# Mutating a nanobody against Mini-ribonuclease 3

Target, Mini-ribonuclease 3 from Bacillota: MEQNQAPLCDRGQIQMLAYAYMGDALYDAFVRDRLIRRHPGETAHQLHLRAVRVVRCGAQAKTALGILDSLTPQERDIFRRGRNAKSPTVPKNADVGEYRLATGFEALLGYLHLHGNGERLQEILALCEAQGWEDE

Starting nanobody (VHH): QVQLVESGGGLVQAGGSLRLSCAASGFNSRYGAMAWYRQAPGKEREWVAAIALSNGITKYADSVKGRFTISRDNAKNTVYLQMNSLKPEDTAVYYCYVSSRTVYWGQGTQVTVSA

This is the structural model for those sequences.
Amino acid sequence: MEQNQAPLCDRGQIQMLAYAYMGDALYDAFVRDRLIRRHPGETAHQLHLRAVRVVRCGAQAKTALGILDSLTPQERDIFRRGRNAKSPTVPKNADVGEYRLATGFEALLGYLHLHGNGERLQEILALCEAQGWEDE
Amino acid sequence: QVQLVESGGGLVQAGGSLRLSCAASGFNSRYGAMAWYRQAPGKEREWVAAIALSNGITKYADSVKGRFTISRDNAKNTVYLQMNSLKPEDTAVYYCYVSSRTVYWGQGTQVTVSA
Repeated sequence: MEQNQAPLCDRGQIQMLAYAYMGDALYDAFVRDRLIRRHPGETAHQLHLRAVRVVRCGAQAKTALGILDSLTPQERDIFRRGRNAKSPTVPKNADVGEYRLATGFEALLGYLHLHGNGERLQEILALCEAQGWEDE
Repeated sequence: QVQLVESGGGLVQAGGSLRLSCAASGFNSRYGAMAWYRQAPGKEREWVAAIALSNGITKYADSVKGRFTISRDNAKNTVYLQMNSLKPEDTAVYYCYVSSRTVYWGQGTQVTVSA
């Protein structure tokens, strides 16, 4: 009940990588919801194959770059800080730039969610989806 | 019950212009995005342009940037796609798309660009 009323924490207490941790889950859930609705006749396996193409770091990085000019200055700042957050590990052979961009994107989503900006979060997610995930 | 009805398609020579309209009936949401997709014969549907419902910020696919303009008339609940400098490769069925709590597709309008 209380989780529906206000942000969980003061902004100064939450690490950028914790925002990204939350944003990863939010984006994955949103992607699944939209792919099911867009492809109601497909099997779970077919839906999974589509989802993997959208949620992998390279795809998230491309999505994030595509919406940068739609962000407010404050949102761009959160994205930049998430992108620049020190990560103890980056997957071996991963493109570091794409990994950092994906982290910044996820941090933005997590930030908006945890600070009660659910309407803006939904708009950003819908814009990401509407700009053509599957047609990159 | 929501319906998206596209209009404004047709046959035009390369270099010409068309303006597509998408009238949304039964839809009244401040959140989400409206978009245009297109599908050429034998190809997958591809995104063209999108507009955010709350603040009107627009995005474009690289292939149409500078030539196409998406806009919305909030009072009429209608979205437009102004297509200039059309090329034969723009030939497709154009679909209006709305994403909010759920998704809606229009029935499509044919655009044909002759050489």

The modelled site was mostly helical. It included the target's basic Arg34, Arg37 and Arg38, a stretch from Gly66 to Ser70, and a segment mixing acidic Glu119, Glu123 and Glu129 with nonpolar Ala126, Leu127 and Ala130.

All structures and binding changes here were computed, not measured. Each step mutated the parent, the best design so far. Residues are numbered sequentially along each chain, not by an antibody scheme.

## Step 1: R101S

Arg101, in the binder's CDR3, had no assignable contacts because the starting nanobody could not be placed reliably. Predicted affinity increased with serine, and R101S was kept. Ser101 lightly brushed target Arg34 and Gln122, so removing a long cation near Arg34 may have eased repulsion.

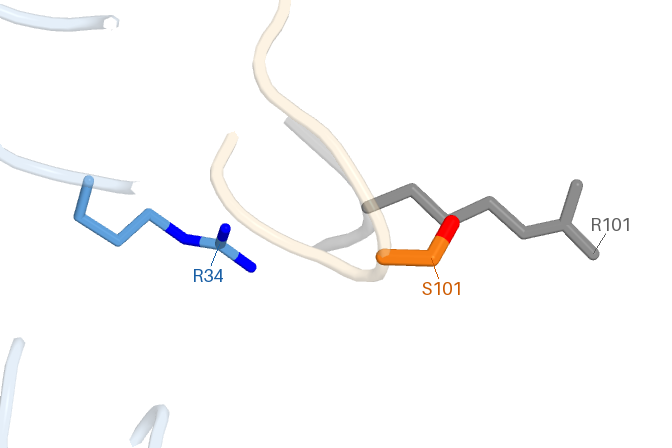
R101S beside target Arg34, with the old side chain gray, the new one orange and the target's residues blue. These views use one predicted model apiece and draw its polar contacts as dashes; some don't hold up in repeat predictions, and the text doesn't count them.

## Step 2: N55I and V103D

Asn55 in CDR2 grazed target Ser70, while Val103 in CDR3 rested against target Arg34 and Arg37. The calculation strongly disfavored the pair, and the parent stayed. Although aspartate might seem suited to arginines, no dependable binding geometry emerged, leaving the cause unresolved.

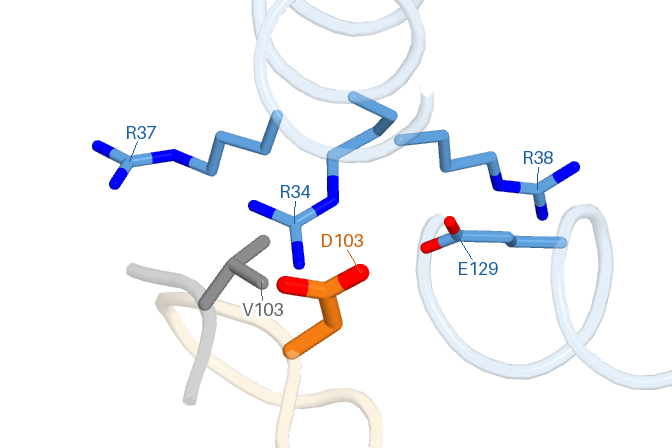
V103D with target Arg34, Arg37, Arg38 and Glu129.

## Step 3: Y31R and Y97K

Tyr31 in CDR1 lay against target Glu119, and Tyr97 in CDR3 hydrogen-bonded to target Glu129. Predicted affinity fell sharply, and both mutations were dropped. The variant's placement was uncertain. Complementary charge apparently could not replace what one or both tyrosines supplied.

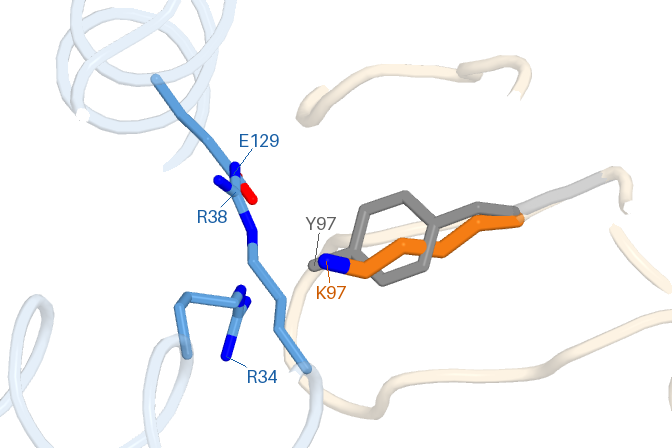
Y97K, overlaid on the parent's pose, with target Arg34, Arg38 and Glu129.

## Step 4: S54K and S99Y

Ser54 in CDR2 hydrogen-bonded to target Glu123, and Ser99 in CDR3 to target Arg34 and Glu129. This variant was expected to be a much weaker binder and was discarded. It had no reliable pose, perhaps because larger residues could not reproduce the serines' close polar contacts.

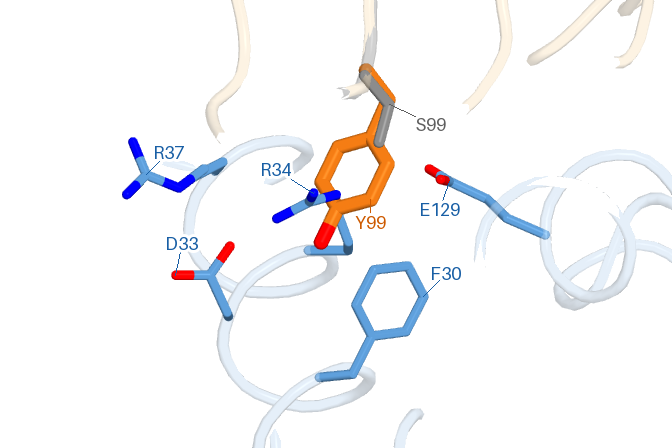
S99Y, overlaid on the parent's pose, with target Phe30, Asp33, Arg34, Arg37 and Glu129.

## Step 5: S99R

Binder Ser99, the bridge between target Arg34 and Glu129, was next changed alone. Arginine was predicted to destabilize the complex greatly, so serine stayed. The new contacts could not be determined, but crowding and repulsion from Arg34 plausibly outweighed any attraction to Glu129.

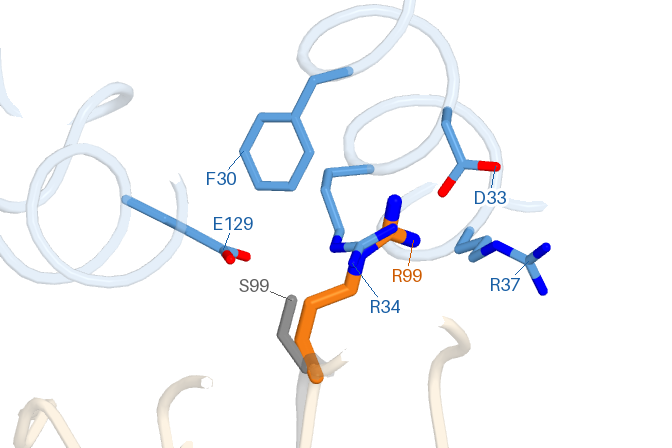
S99R, superimposed on the parent's pose, near target Arg34, Arg37 and Glu129.

## Step 6: S99Q and S100Y

In CDR3, Ser99 bonded to target Arg34 and Glu129, and Ser100 made backbone hydrogen bonds to target Arg34 and Gln122. A large decrease in predicted affinity ruled out the pair. No trustworthy interface remained. Glutamine may have been too long despite its polarity, though the tyrosine could also have been responsible.

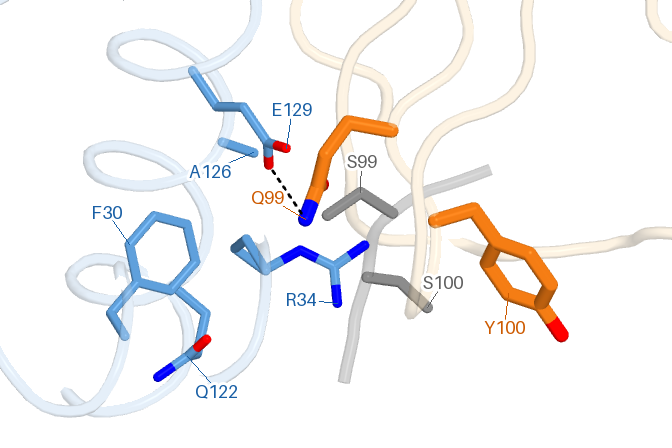
S99Q and S100Y with target Phe30, Arg34, Gln122, Ala126 and Glu129.

## Step 7: Y97K

This mutation replaced only binder Tyr97, the hydrogen-bond partner of target Glu129. It was disfavored by the calculation and set aside. The complex could not be modelled confidently, and flexible lysine probably substituted poorly for a hydroxyl held on a rigid ring. The loss was smaller than in step 3, suggesting that Y31R had added its own cost there.

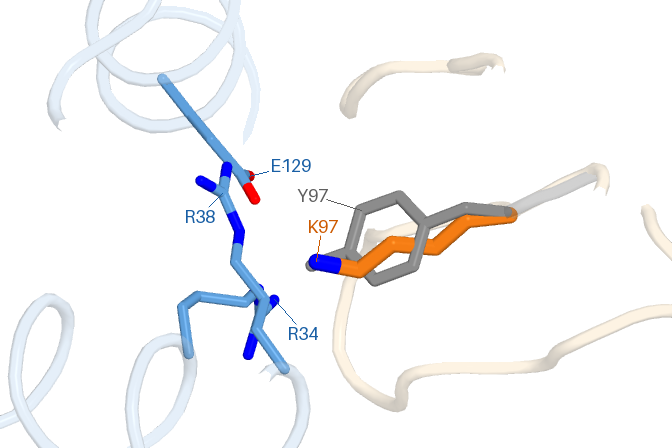
Y97K, laid onto the parent's pose, near target Arg34, Arg38 and Glu129.

## Step 8: Y31G and S99L

Binder Tyr31 contacted target Glu119, while binder Ser99 linked target Arg34 and Glu129. Together the mutations were predicted to destabilize the complex severely, and neither was kept. The binding geometry was unresolved. Leucine's side chain cannot hydrogen-bond, and glycine may have loosened CDR1, but these effects were not separated.

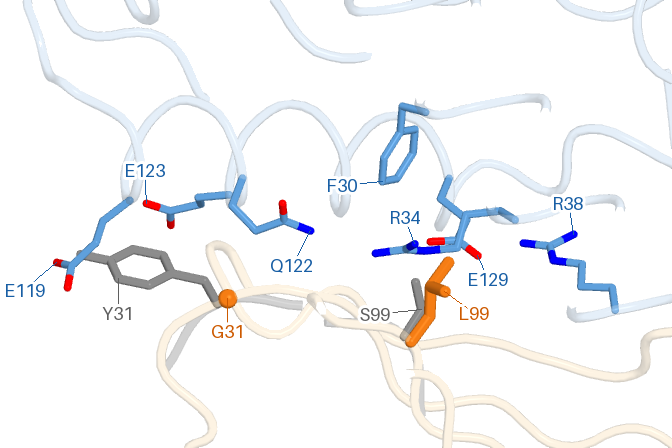
S99L and Y31G, overlaid on the parent's pose, near target Arg34, Glu119, Glu123 and Glu129.

## Step 9: G32S and A50T

Gly32 in CDR1 had no persistent target contact, and Ala50 in CDR2 just reached target Ala130. Predicted affinity was essentially unchanged, so the parent stood. Ser32 found no steady partner, while Thr50 sat against Ala130 and hydrogen-bonded to its backbone. That bond may only have repaid the cost of taking a hydroxyl out of water.

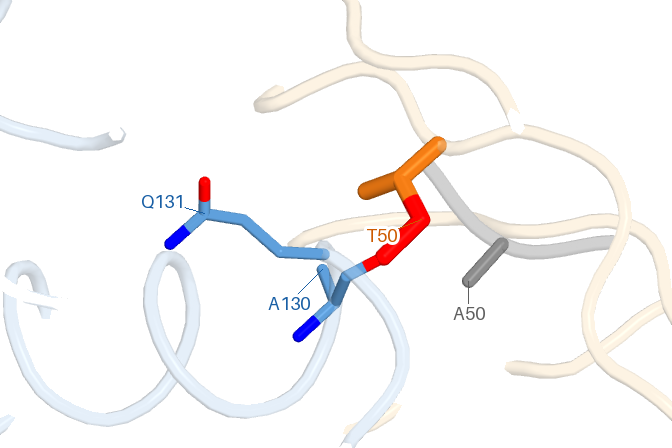
A50T with target Ala130 and Gln131.

## Step 10: Y31A and I57W

Tyr31 in CDR1 leaned on target Glu119, and Ile57 in CDR2 on target Ser70. The calculation strongly favored this variant, which became the parent.

Trp57 spread across target Ile67, Asp69, Ser70 and Leu127, and Ala31 contacted target Glu119 and Glu123. Binder Ala33 and Ala50 also gained packing against target Leu127 and Ala130, respectively. The broad indole, spanning two helical segments, offered a likely explanation, although this step did not isolate it.

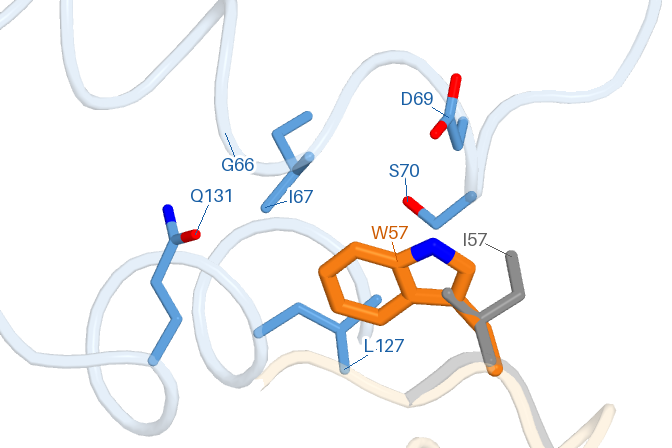
I57W, with the old binder laid onto the new pose, near target Ile67, Asp69, Ser70 and Leu127.

## Step 11: S99K and T102H

In CDR3, Ser99 bonded to target Arg34 and Glu129 and rested on Ala126, while Thr102 hydrogen-bonded to target Arg37. Predicted affinity decreased steeply, and the parent was retained. Lys99 kept only the Ala126 contact, His102 had no steady partner, and binder Ala50 lost its packing against target Ala130. The missing hydrogen bonds probably contributed.

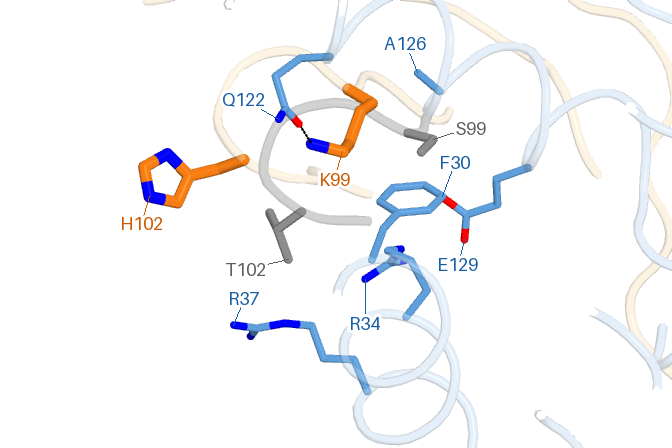
S99K and T102H with target Arg34, Arg37, Ala126 and Glu129.

## Step 12: S29F, A31Y and T102G

In CDR1, Ser29 had no lasting contact and Ala31 touched target Glu119 and Glu123. Thr102 in CDR3 bonded to target Arg37. The triple mutant was expected to be a stronger binder and was carried forward.

Phe29 remained unengaged, the restored Tyr31 added target Arg120 to alanine's contacts, and Gly102 gave up the Arg37 bond and skimmed target Arg34. Wider aromatic packing or a more flexible CDR3 could explain the gain.

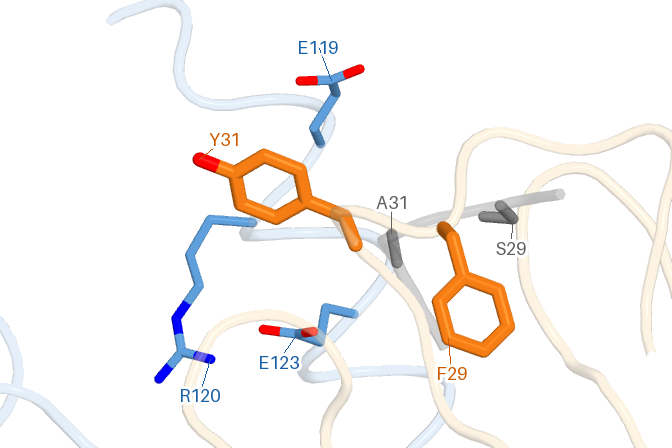
A31Y and S29F with target Glu119, Arg120 and Glu123.

## Step 13: F29S and V103A

Binder Phe29 lacked a steady partner, whereas binder Val103 lay against target Arg34 and Arg37. The mutations were predicted to stabilize the complex, and both were adopted.

Ser29 was likewise unengaged, and Ala103 retained only Arg34. New hydrogen bonds joined framework Tyr37 to target Arg38 and the binder's Gly102 backbone to target Arg34. The smaller residue at 103 may have let CDR3 settle closer, though it was not tested alone.

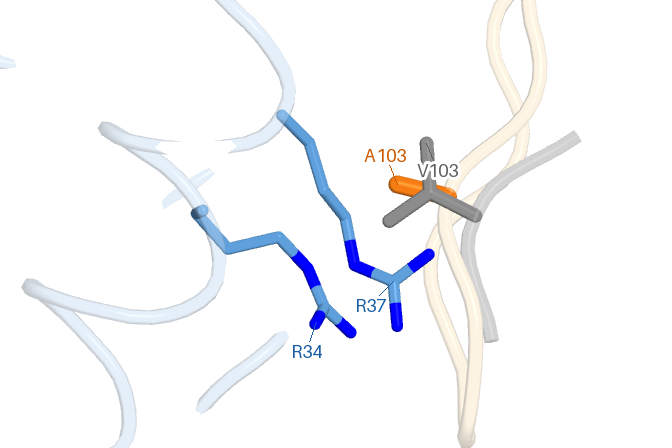
V103A with target Arg34 and Arg37.

## Step 14: A52M

Ala52 in CDR2 sat against target Leu127. Methionine lowered predicted affinity substantially and was rejected.

Met52 reached target Glu123 as well as Leu127, and binder Arg30 gained a salt bridge to target Glu119. However, binder Tyr31 and Ala33 lost their packing against target Arg120 and Leu127, and binder Gly32 lost its backbone bond to Glu123. The extra bulk likely displaced CDR1.

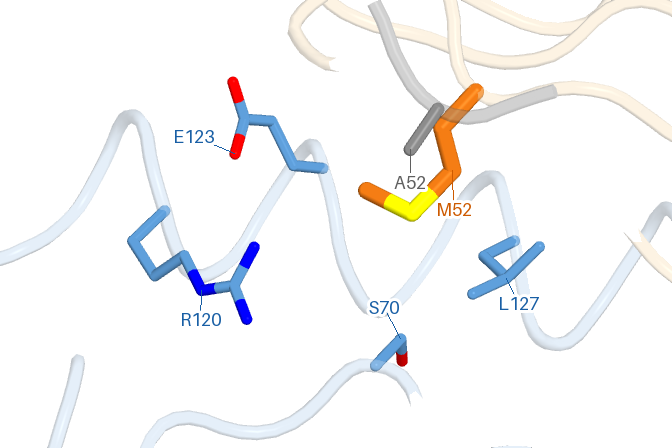
A52M with target Ser70, Arg120, Glu123 and Leu127.

## Step 15: W57H

Binder Trp57 covered target Ile67, Asp69, Ser70 and Leu127 and hydrogen-bonded to Asp69. Histidine was heavily disfavored by the calculation, so tryptophan stayed.

His57 still touched Asp69 and Ser70, now bonding to the latter, but missed Ile67 and Leu127. Binder Lys59 gained a salt bridge to target Asp69 and lost packing against target Gly66. The new polar contacts apparently could not compensate for the lost hydrophobic coverage.

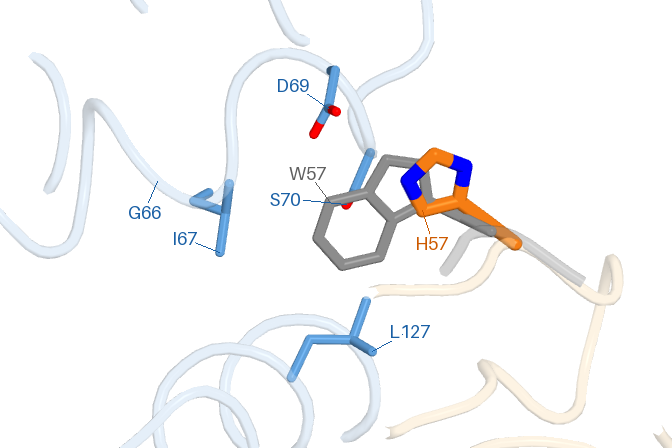
W57H with target Gly66, Ile67, Asp69, Ser70 and Leu127.

## Step 16: G32D and Y97A

Binder Gly32 made a backbone hydrogen bond to target Glu123, and binder Tyr97 both bonded to and lay against target Glu129. The result was expected to be a far weaker binder and was not kept.

Asp32 only grazed target Ala126, and Ala97 had no steady contact. Binder Leu53 and Ser54 lost backbone bonds to target Glu123. Binder Tyr31 left target Arg120 but bonded to Glu119, and binder Ser99 gained a backbone bond to target Arg34. Either an added acid near Glu123 or the missing ring could account for the decline.

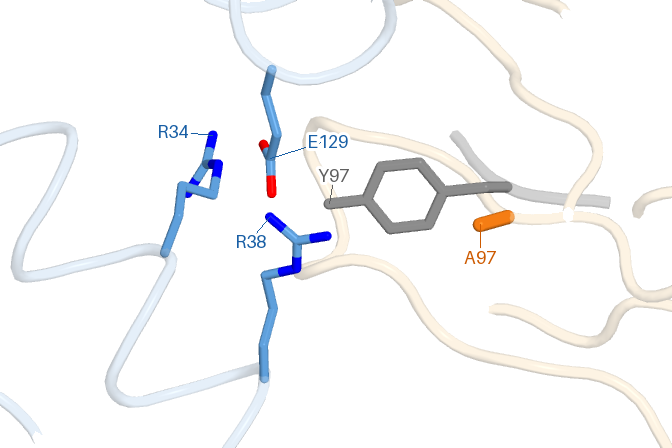
Y97A with target Arg34, Arg38 and Glu129.

## The final design

The best design came from step 13 and differed from the start by I57W, R101S, T102G and V103A. Its predicted affinity was far higher than the start's, and its interface was modelled confidently.

Final nanobody: QVQLVESGGGLVQAGGSLRLSCAASGFNSRYGAMAWYRQAPGKEREWVAAIALSNGWTKYADSVKGRFTISRDNAKNTVYLQMNSLKPEDTAVYYCYVSSSGAYWGQGTQVTVSA

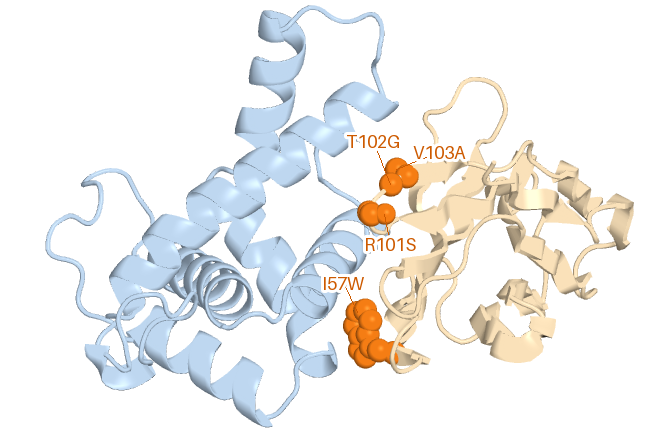
The whole final complex, with the target pale blue, the binder pale orange and side chains that differ from the start as orange spheres.

## What this target wants from a binder

The predictions favored a large aromatic at binder position 57, where tryptophan reached target Ile67 and Leu127. They also favored binder Tyr97 against target Glu129, and small, polar Ser99 between target Arg34 and Glu129. Every variant with a larger residue at 99 fared much worse, though only arginine was tested alone.

Small binder residues suited the close approaches: Ala33, Ala50 and Ala52 against the target's nonpolar patch, and Ser101, Gly102 and Ala103 near target Arg34. Binder Gly32, Leu53 and Ser54 held target Glu123 through backbone hydrogen bonds, while framework Tyr37 and Trp47 bonded to the target backbone at Glu129 and Ala130. Tyrosine packed broadly at binder position 31, although alanine also appeared in a favored variant.

The calculation disfavored bulk at binder position 52, a smaller ring at 57, and trading fitted hydrogen bonds for long charged side chains, even beside an opposite charge on the target.